Side-chain edits in a minibinder against an archaeal peroxiredoxin

The target was a peroxiredoxin family protein from Archaea.

Target sequence: MFLFCLLQRLSMAKKMFVKFVSDPAHDRMKSIVGLACAAQAVNDGHDVSVFFAAAGVRLLDPQFLVELESQMGADSTMVHGFMDALLDGADLHCSFGSVKATLGHSEGDGALYVPDDKIAWSGPPGVVALSTASDVQLVY

Starting binder sequence: QPDSKMSPEERWAKKEEFRAHFVEEKEGMTSKEEVLAKLEELGKDWPDPARLFKKRVLVALAAD

Structure prediction before any mutation:
């Protein structure tokens, strides 16, 4: 009965696709809400894939994350906590072109908050494939 | 091919293969400790799917 209950709970999980495309420098609360909801989806046991594209790749900049988090309170660890939950339990994707255009880094530089070997580098075909494979999509 | 170069469809398929493999491994999974030990054992060959699936299992085990 133990294993049966575990497998039933696992079968209730949704395939969730969360996209970050908005510039968090212009709308900080949208981006923070998006990170919170993606982290919550991971903590609820869903199969979460995340895609950072366009200006949303600023959320992968370590220095920007420090600045963003400081705006939630002097001693807040909330934003890094969300990012760490995604690093631990979400399938992370990113647009290489967006990182180069927005942050000025090359693929594989090791400059991002997330290790390069934990990022699935993709573009528009990847976004469409994830969108068509998922049950639920959230866009920030 | 490194996992970072897989298409999203291939990545979804790999995760489903790992889940199916976990489901087929029924022996020795009668407690939380045995489930986690099995995940670690199975994950030696499938590190990315195992890492992602482990989080989902931990959440499912914590639900009371």
């Amino acid at each position: 009965m133990f294993l049966f209950c575990l497998l039933q709970r696992l079968s209730m999980a949704k395939k969730m696709f969360v996209k970050f495309v908005s510039d968090p420098a212009h709308d900080r609360m949208k981006s923070i809400v998006g990170l919170a909801c993606a982290a919550q989806a991971v903590n609820d046991g869903h199969d979460v894939s995340v895609f950072f594209a366009a200006a949303g790749v600023r959320l992968l900049d370590p220095q920007f994350l420090v600045e963003l988090e400081s705006q939630m309170g002097a001693d807040s660890t909330m934003v890094h906590g969300f990012m760490d939950a995604l690093l631990d339990g979400a399938d992370l994707h990113c647009s290489f072109g967006s990182v180069k255009a927005t942050l000025g880094h090359s693929e594989g530089d090791g400059a991002l908050y997330v290790p390069d070997d934990k990022i699935a580098w993709s573009g528009p075909p990847g976004v469409v494939a994830l969108s068509t494979a998922s049950d639920v999509q959230l866009v920030y | 091919q490194p996992d970072s170069k897989m298409s999203p469809e291939e990545r979804w398929a790999k995760k489903e293969e790992f889940r199916a493999h976990f489901v087929e491994e029924k022996e020795g999974m009668t407690s939380k400790e045995e489930v986690l030990a099995k995940l670690e054992e199975l994950g030696k060959d499938w590190p990315d799917p195992a890492r992602l699936f482990k989080k989902r299992v931990l959440v499912a085990l914590a639900a009371d």

All structures were generated by computer, and the effects on binding were predicted from them rather than measured.

The first variant carried V23->L in helix 1 of the binder, and its predicted interface was neither stronger nor weaker than that of the start. Valine only grazed target L7, and leucine did the same, so the extra carbon apparently found little to hold. The starting design remained the current lead.

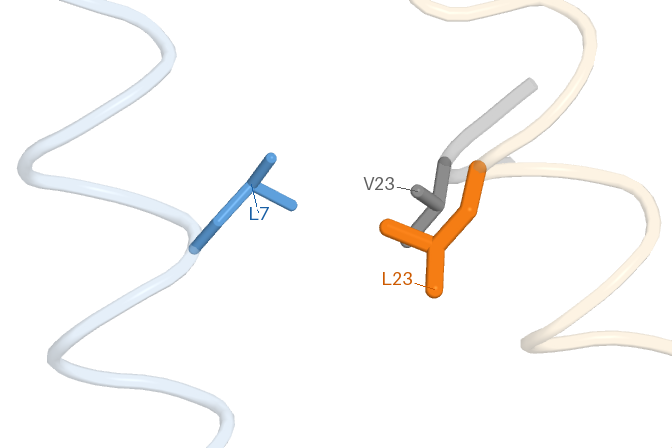
V23->L beside target L7, with the old side chain in gray, the new one in orange and the target in blue. Each close-up shows one of several predicted models, with close polar atoms joined by dashes; only those that persist from model to model count as bonds in the text.

The K26->Y variant, also edited in helix 1, was predicted to bind about as tightly as the current lead. Lysine had rested against target L3, whereas the tyrosine ring spread across target L3, L6 and L7. An aromatic ring is a reasonable partner for leucines, and the contacts did not explain why the broader coverage brought no benefit. The edit was not kept.

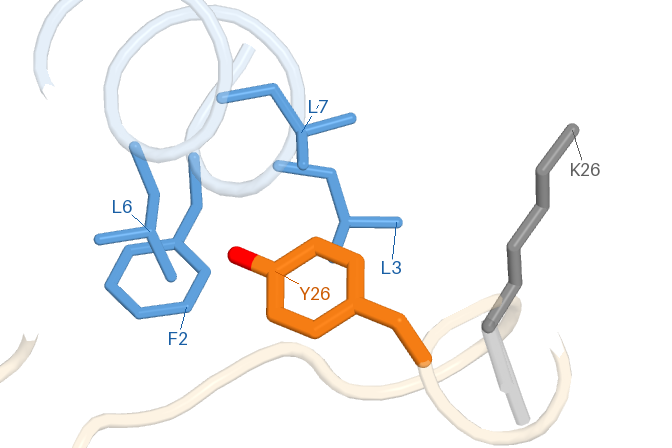
K26->Y with target F2, L3, L6 and L7.

Following A60->M in helix 3, the modelled complex showed essentially unchanged binding. Alanine already lay against target R9 and L10, with a backbone hydrogen bond to R9. Methionine kept these and reached target L6 and G45 as well. Nearby, binder K55 traded a hydrogen bond to target N43 for a salt bridge with target D88, and binder A63 lost contact with target R9. Gains and losses may have cancelled, and alanine stayed.

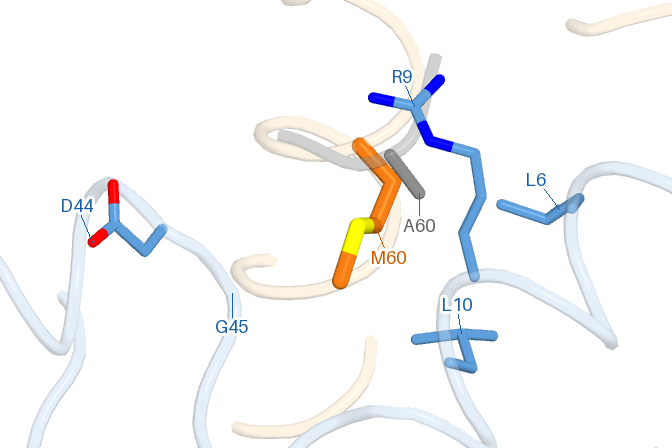
A60->M with target L6, R9, L10, D44 and G45.

In the D3->W variant, edited in the binder's opening loop, predicted recognition of the target was far better. Aspartate had made no lasting contact, while tryptophan brushed target D91, D117 and K118. Elsewhere, salt bridges formed from binder K5 to target E107 and from binder D48 to target K118, and binder R11 gained a hydrogen bond to the backbone of target L92. The ring's own contacts seemed too light for so large an effect, so removing a negative charge near two target aspartates may have helped the whole region settle. This variant became the current lead.

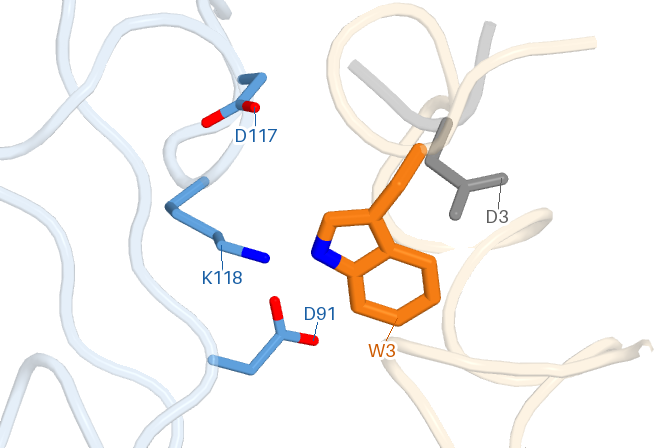
D3->W with target D91, D117 and K118.

With R11->N in helix 1, predicted affinity went sharply down. Arginine had formed a salt bridge with target D91, donated a hydrogen bond to the backbone of target L92 and leaned on target A120. Asparagine, shorter and neutral, only skimmed target H93 and A120. It probably lacked both the reach and the charge for this site, and the edit was dropped.

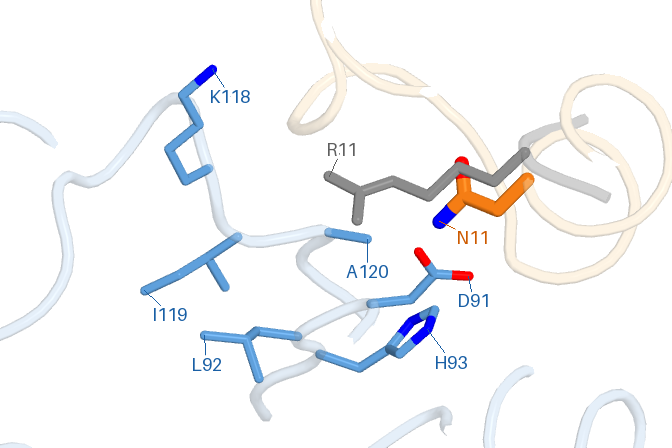
R11->N with target D91 to H93 and K118 to A120.

Under D64->L, at the binder's C-terminus, the predicted interface became stronger. Aspartate had made only glancing contact with target R9, whereas leucine settled against F2, C5 and L6 on the target's N-terminal helix. Covering this nonpolar patch plausibly outweighed the hydrogen bonds that binder R56 lost to the backbone of target L10 and G45. The variant, now carrying W3 and L64, became the current lead.

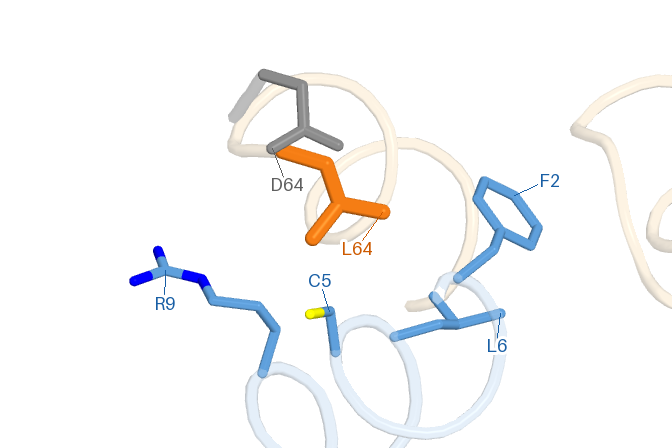
D64->L with target F2, C5, L6 and R9.

The variant combining R11->E with K55->E in helix 3 was predicted to bind far less tightly than the current lead. Binder R11 had engaged target D91, L92 and A120, while binder K55 had touched target V42 and hydrogen-bonded to target N43. The variant could not be placed reliably on the target, so its new contacts were unknown. Repulsion between binder E11 and target D91 was a plausible cause, but the effects of the two charge reversals could not be separated. Neither was kept.

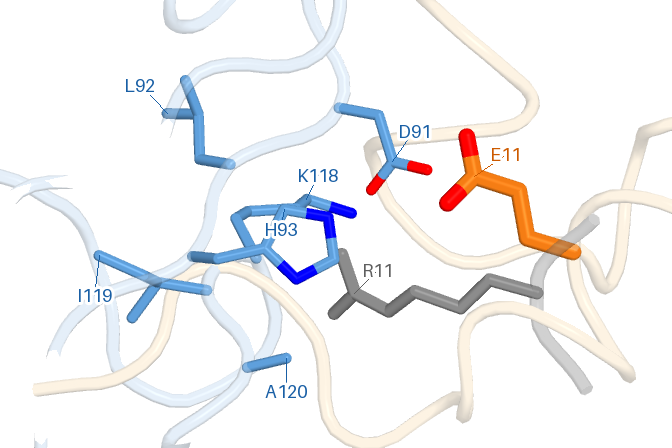
R11->E, with the variant superimposed on the earlier design's pose, beside target D91 to H93 and K118 to A120.

Following F22->Y in helix 1 and L61->Q in helix 3, the modelled complex showed impaired binding. Binder F22 had lightly touched target L6, L7 and L10, and tyrosine held no consistent contact. Binder L61 had sat against target F2 and L6, and glutamine retained only F2. Both edits brought polar groups toward a nonpolar helix face, where shedding water is costly, so either could have contributed. Both were discarded.

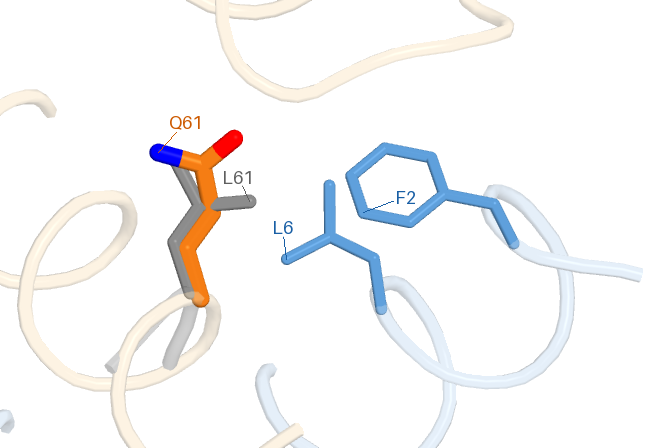
L61->Q with target F2 and L6.

In the variant with E9->L and W12->E, both in helix 1, predicted recognition of the target was better. Leucine lay against target A129 as glutamate had, offering that methyl group a nonpolar partner. Tryptophan had rested on target K15, and the glutamate replacing it formed a salt bridge with that lysine and touched target L130, although it also sat near the like charges of target D47 and D91. Binder W3 gained a hydrogen bond to the backbone of target K118. The improved matching of side chains probably outweighed the repulsion, but neither edit could be credited alone. Both entered the current lead.

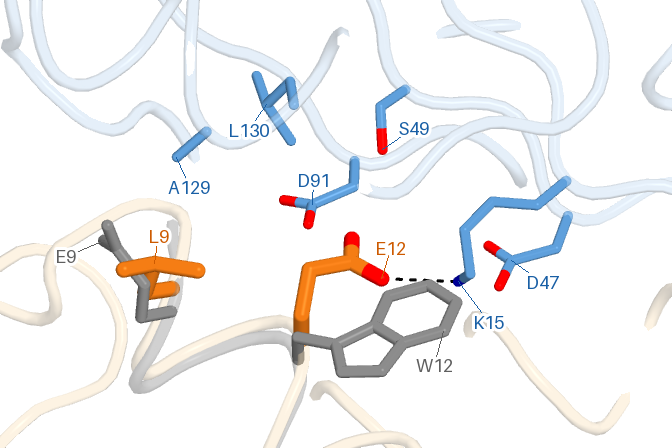
W12->E and E9->L with target K15, D47, S49, D91, A129 and L130.

With L61->R, computed affinity fell steeply. Leucine had covered target F2 and L6, while arginine kept only F2, as glutamine had. Here the edit stood alone, giving firmer evidence that binder position 61 mattered. A charged group was probably a poor partner for this hydrophobic patch, and leucine was retained.

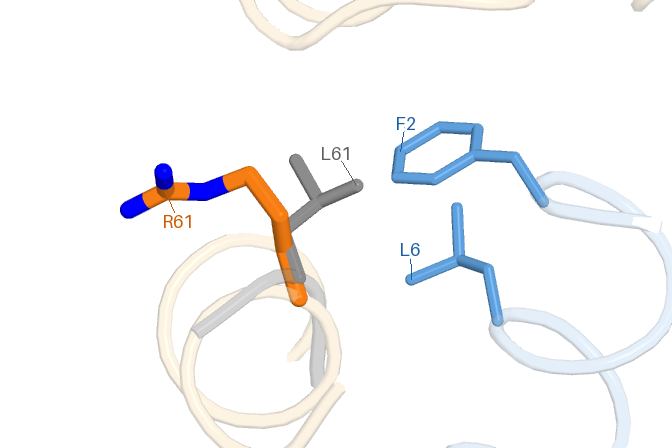
L61->R with target F2 and L6.

Under R11->D, the predicted interface became much weaker. In the current lead, arginine paired with target D91, hydrogen-bonded to the backbones of target L92 and K118, and lay against target A120. Aspartate lost all of this and put a negative charge near target D91. Binder W3 and S4 also lost their hold on target K118 and D117, respectively, which suggested that the arginine helped to seat the neighboring loop. The current lead stood.

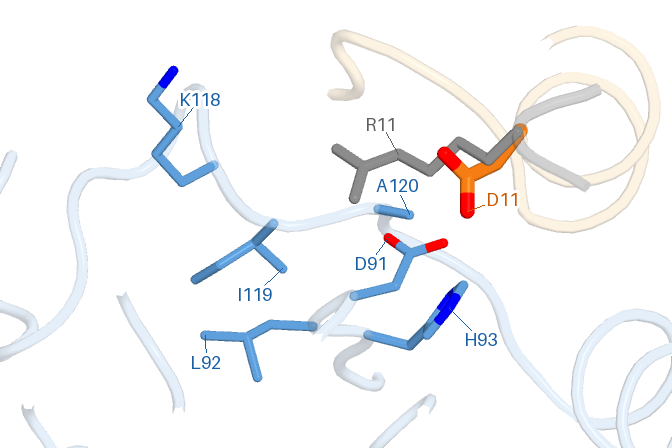
R11->D with target D91 to H93 and K118 to A120.

The R11->W variant was expected to bind far less tightly than the current lead. Tryptophan touched target D91 and hydrogen-bonded to it, but replaced neither the salt bridge nor arginine's bonds to the target backbone. Binder W3 picked up contacts with target L92, I119 and A120 while losing its hydrogen bond to target K118. The added packing apparently could not substitute for the polar network, and the edit was set aside.

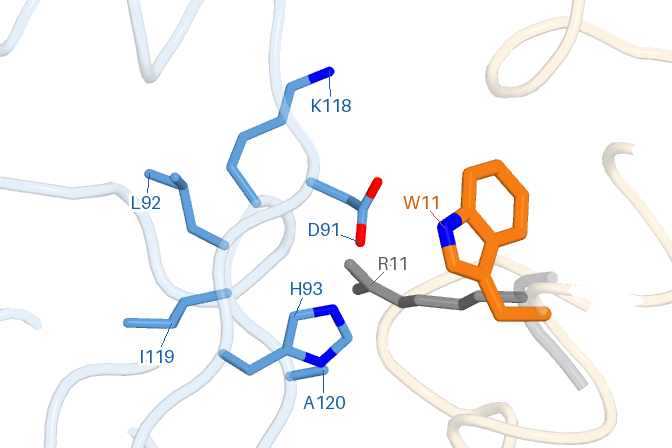
R11->W with target D91 to H93 and K118 to A120.

Following E12->L in helix 1 and L52->Y in helix 3, the modelled complex showed severely impaired binding. Leucine at binder position 12 still touched target L130 but gave up the salt bridge with target K15. Tyrosine kept the contacts of binder L52 with target G89, A90 and D91 and added a hydrogen bond to the A90 backbone. The lost charge pair may have been costly, or the larger ring may have fitted poorly so close to the target's main chain. Neither edit was tested alone, and neither was carried forward.

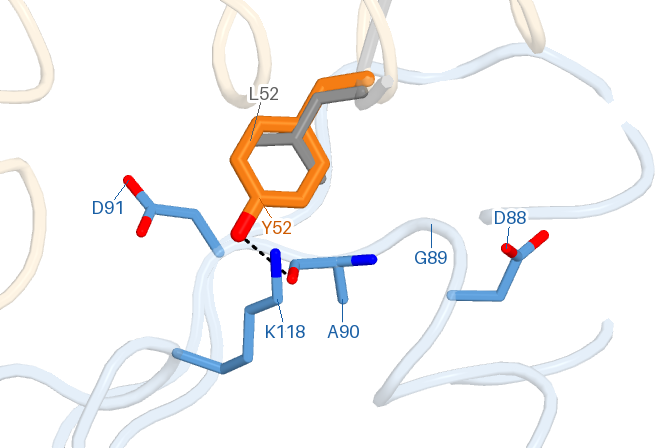
L52->Y with target D88, G89, A90, D91 and K118.

In the A60->L variant, predicted recognition of the target was about the same. Leucine preserved alanine's contacts with target R9 and L10 and added target G45, while binder V23 and V35 lost touch with target L7 and F2, respectively. As with methionine, the position seemed to have room for a larger side chain without rewarding it. Alanine again stayed.

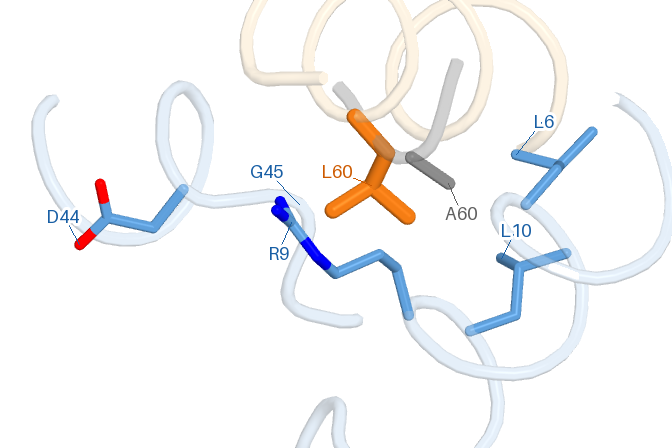
A60->L with target L6, R9, L10, D44 and G45.

With R11->I, predicted affinity dropped by a wide margin. Isoleucine rested against target D91, but a hydrocarbon side chain could offer neither a countercharge to that aspartate nor hydrogen bonds to the backbone of target L92 and K118. As with the other replacements here, the loss of arginine's long, positively charged hydrogen-bond donor was the likely cause. Arginine remained in the current lead.

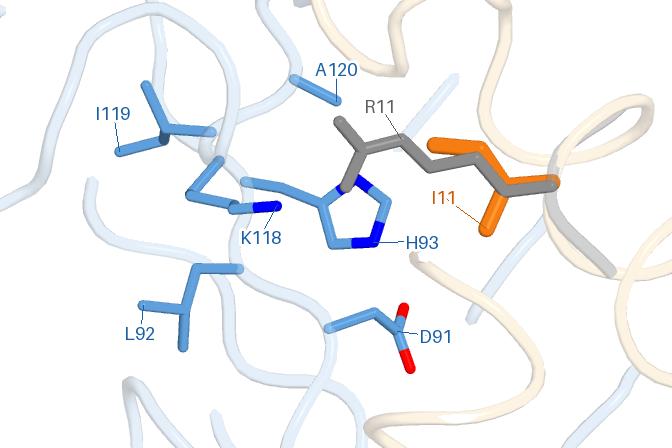
R11->I with target D91 to H93 and K118 to A120.

Under K26->V, the predicted interface became stronger. Lysine had lain against target L3, and valine scarcely reached it, so the local contacts did not explain the gain. Farther away, binder R51 came to rest on target D88, and binder R56 met target L10 and regained a hydrogen bond to its backbone. A small shift in the binder's seating was a possible reason. Removing the charge seemed insufficient by itself, since tyrosine had made no difference here in the starting design. This variant became the current lead.

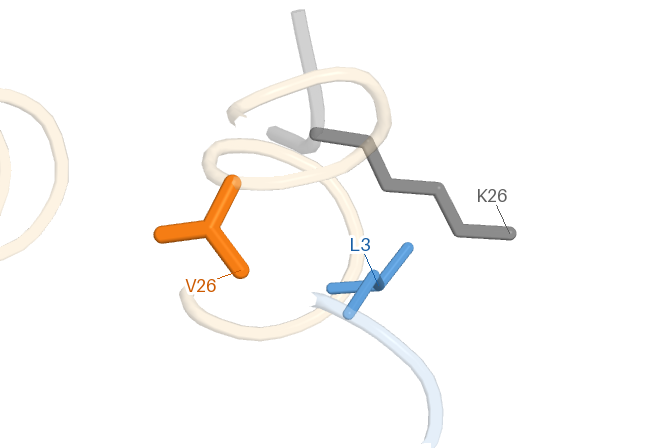
K26->V with target L3.

The L61->P variant was predicted to bind less tightly than the current lead. Leucine had contacted target L6, whereas proline met target C5 and R9, and binder V35 also lost contact with target L6. Proline has no backbone amide hydrogen and may have distorted the end of helix 3. Like glutamine and arginine at this position, it also gave up target L6, which pointed to a shared cause. The edit was not kept.

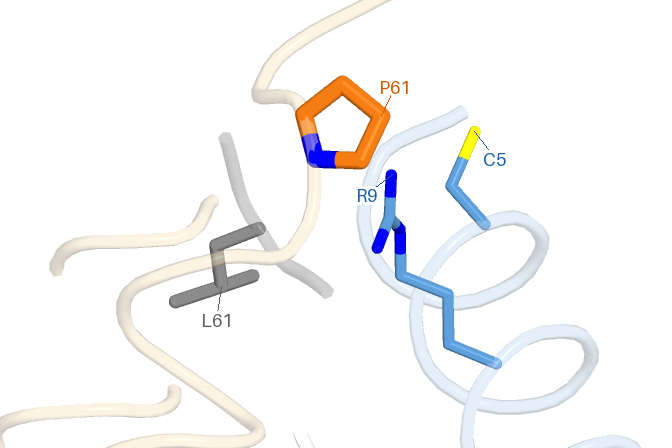
L61->P, with the earlier binder superimposed on the new pose, beside target C5 and R9.

The best design overall carried D3->W, E9->L, W12->E, K26->V and D64->L. It was predicted to bind far better than the start, and its interface was modelled with confidence.

Final binder sequence: QPWSKMSPLEREAKKEEFRAHFVEEVEGMTSKEEVLAKLEELGKDWPDPARLFKKRVLVALAAL

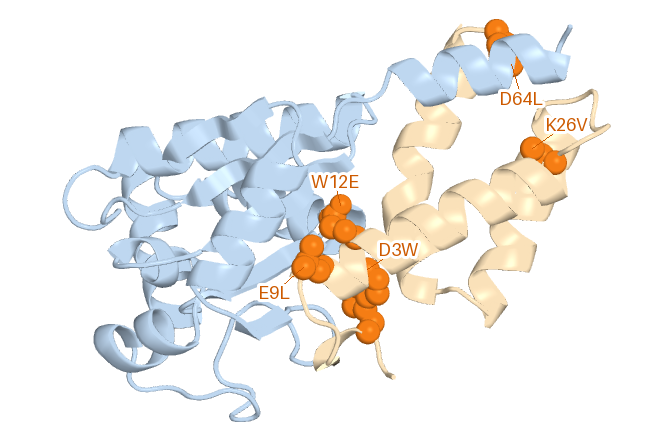
The whole final complex, with the target in pale blue, the binder in pale orange and the side chains that differ from the start as orange spheres.

Taken together, the predictions favored a binder that matched two different surfaces of the target. On the polar surface around target D91, the clearest preference was for arginine at binder position 11, where it combined a salt bridge with hydrogen bonds to the backbone of target L92 and K118. Around it, the predictions favored tryptophan over aspartate at binder position 3, and leucine at 9 together with glutamate at 12, facing target A129 and K15. Binder K15 also paired with target D47 and D91, although its importance was never tested.

Along the target's hydrophobic N-terminal helix, the predictions favored leucines at binder positions 61 and 64, covering target F2, C5 and L6, and valine at binder position 26, for less evident reasons. Extra bulk at binder positions 23 and 60 was tolerated but earned nothing. The changes to avoid, by these predictions, were any of the tested replacements of binder R11, arginine or proline at binder position 61, and the paired edits F22->Y with L61->Q and E12->L with L52->Y.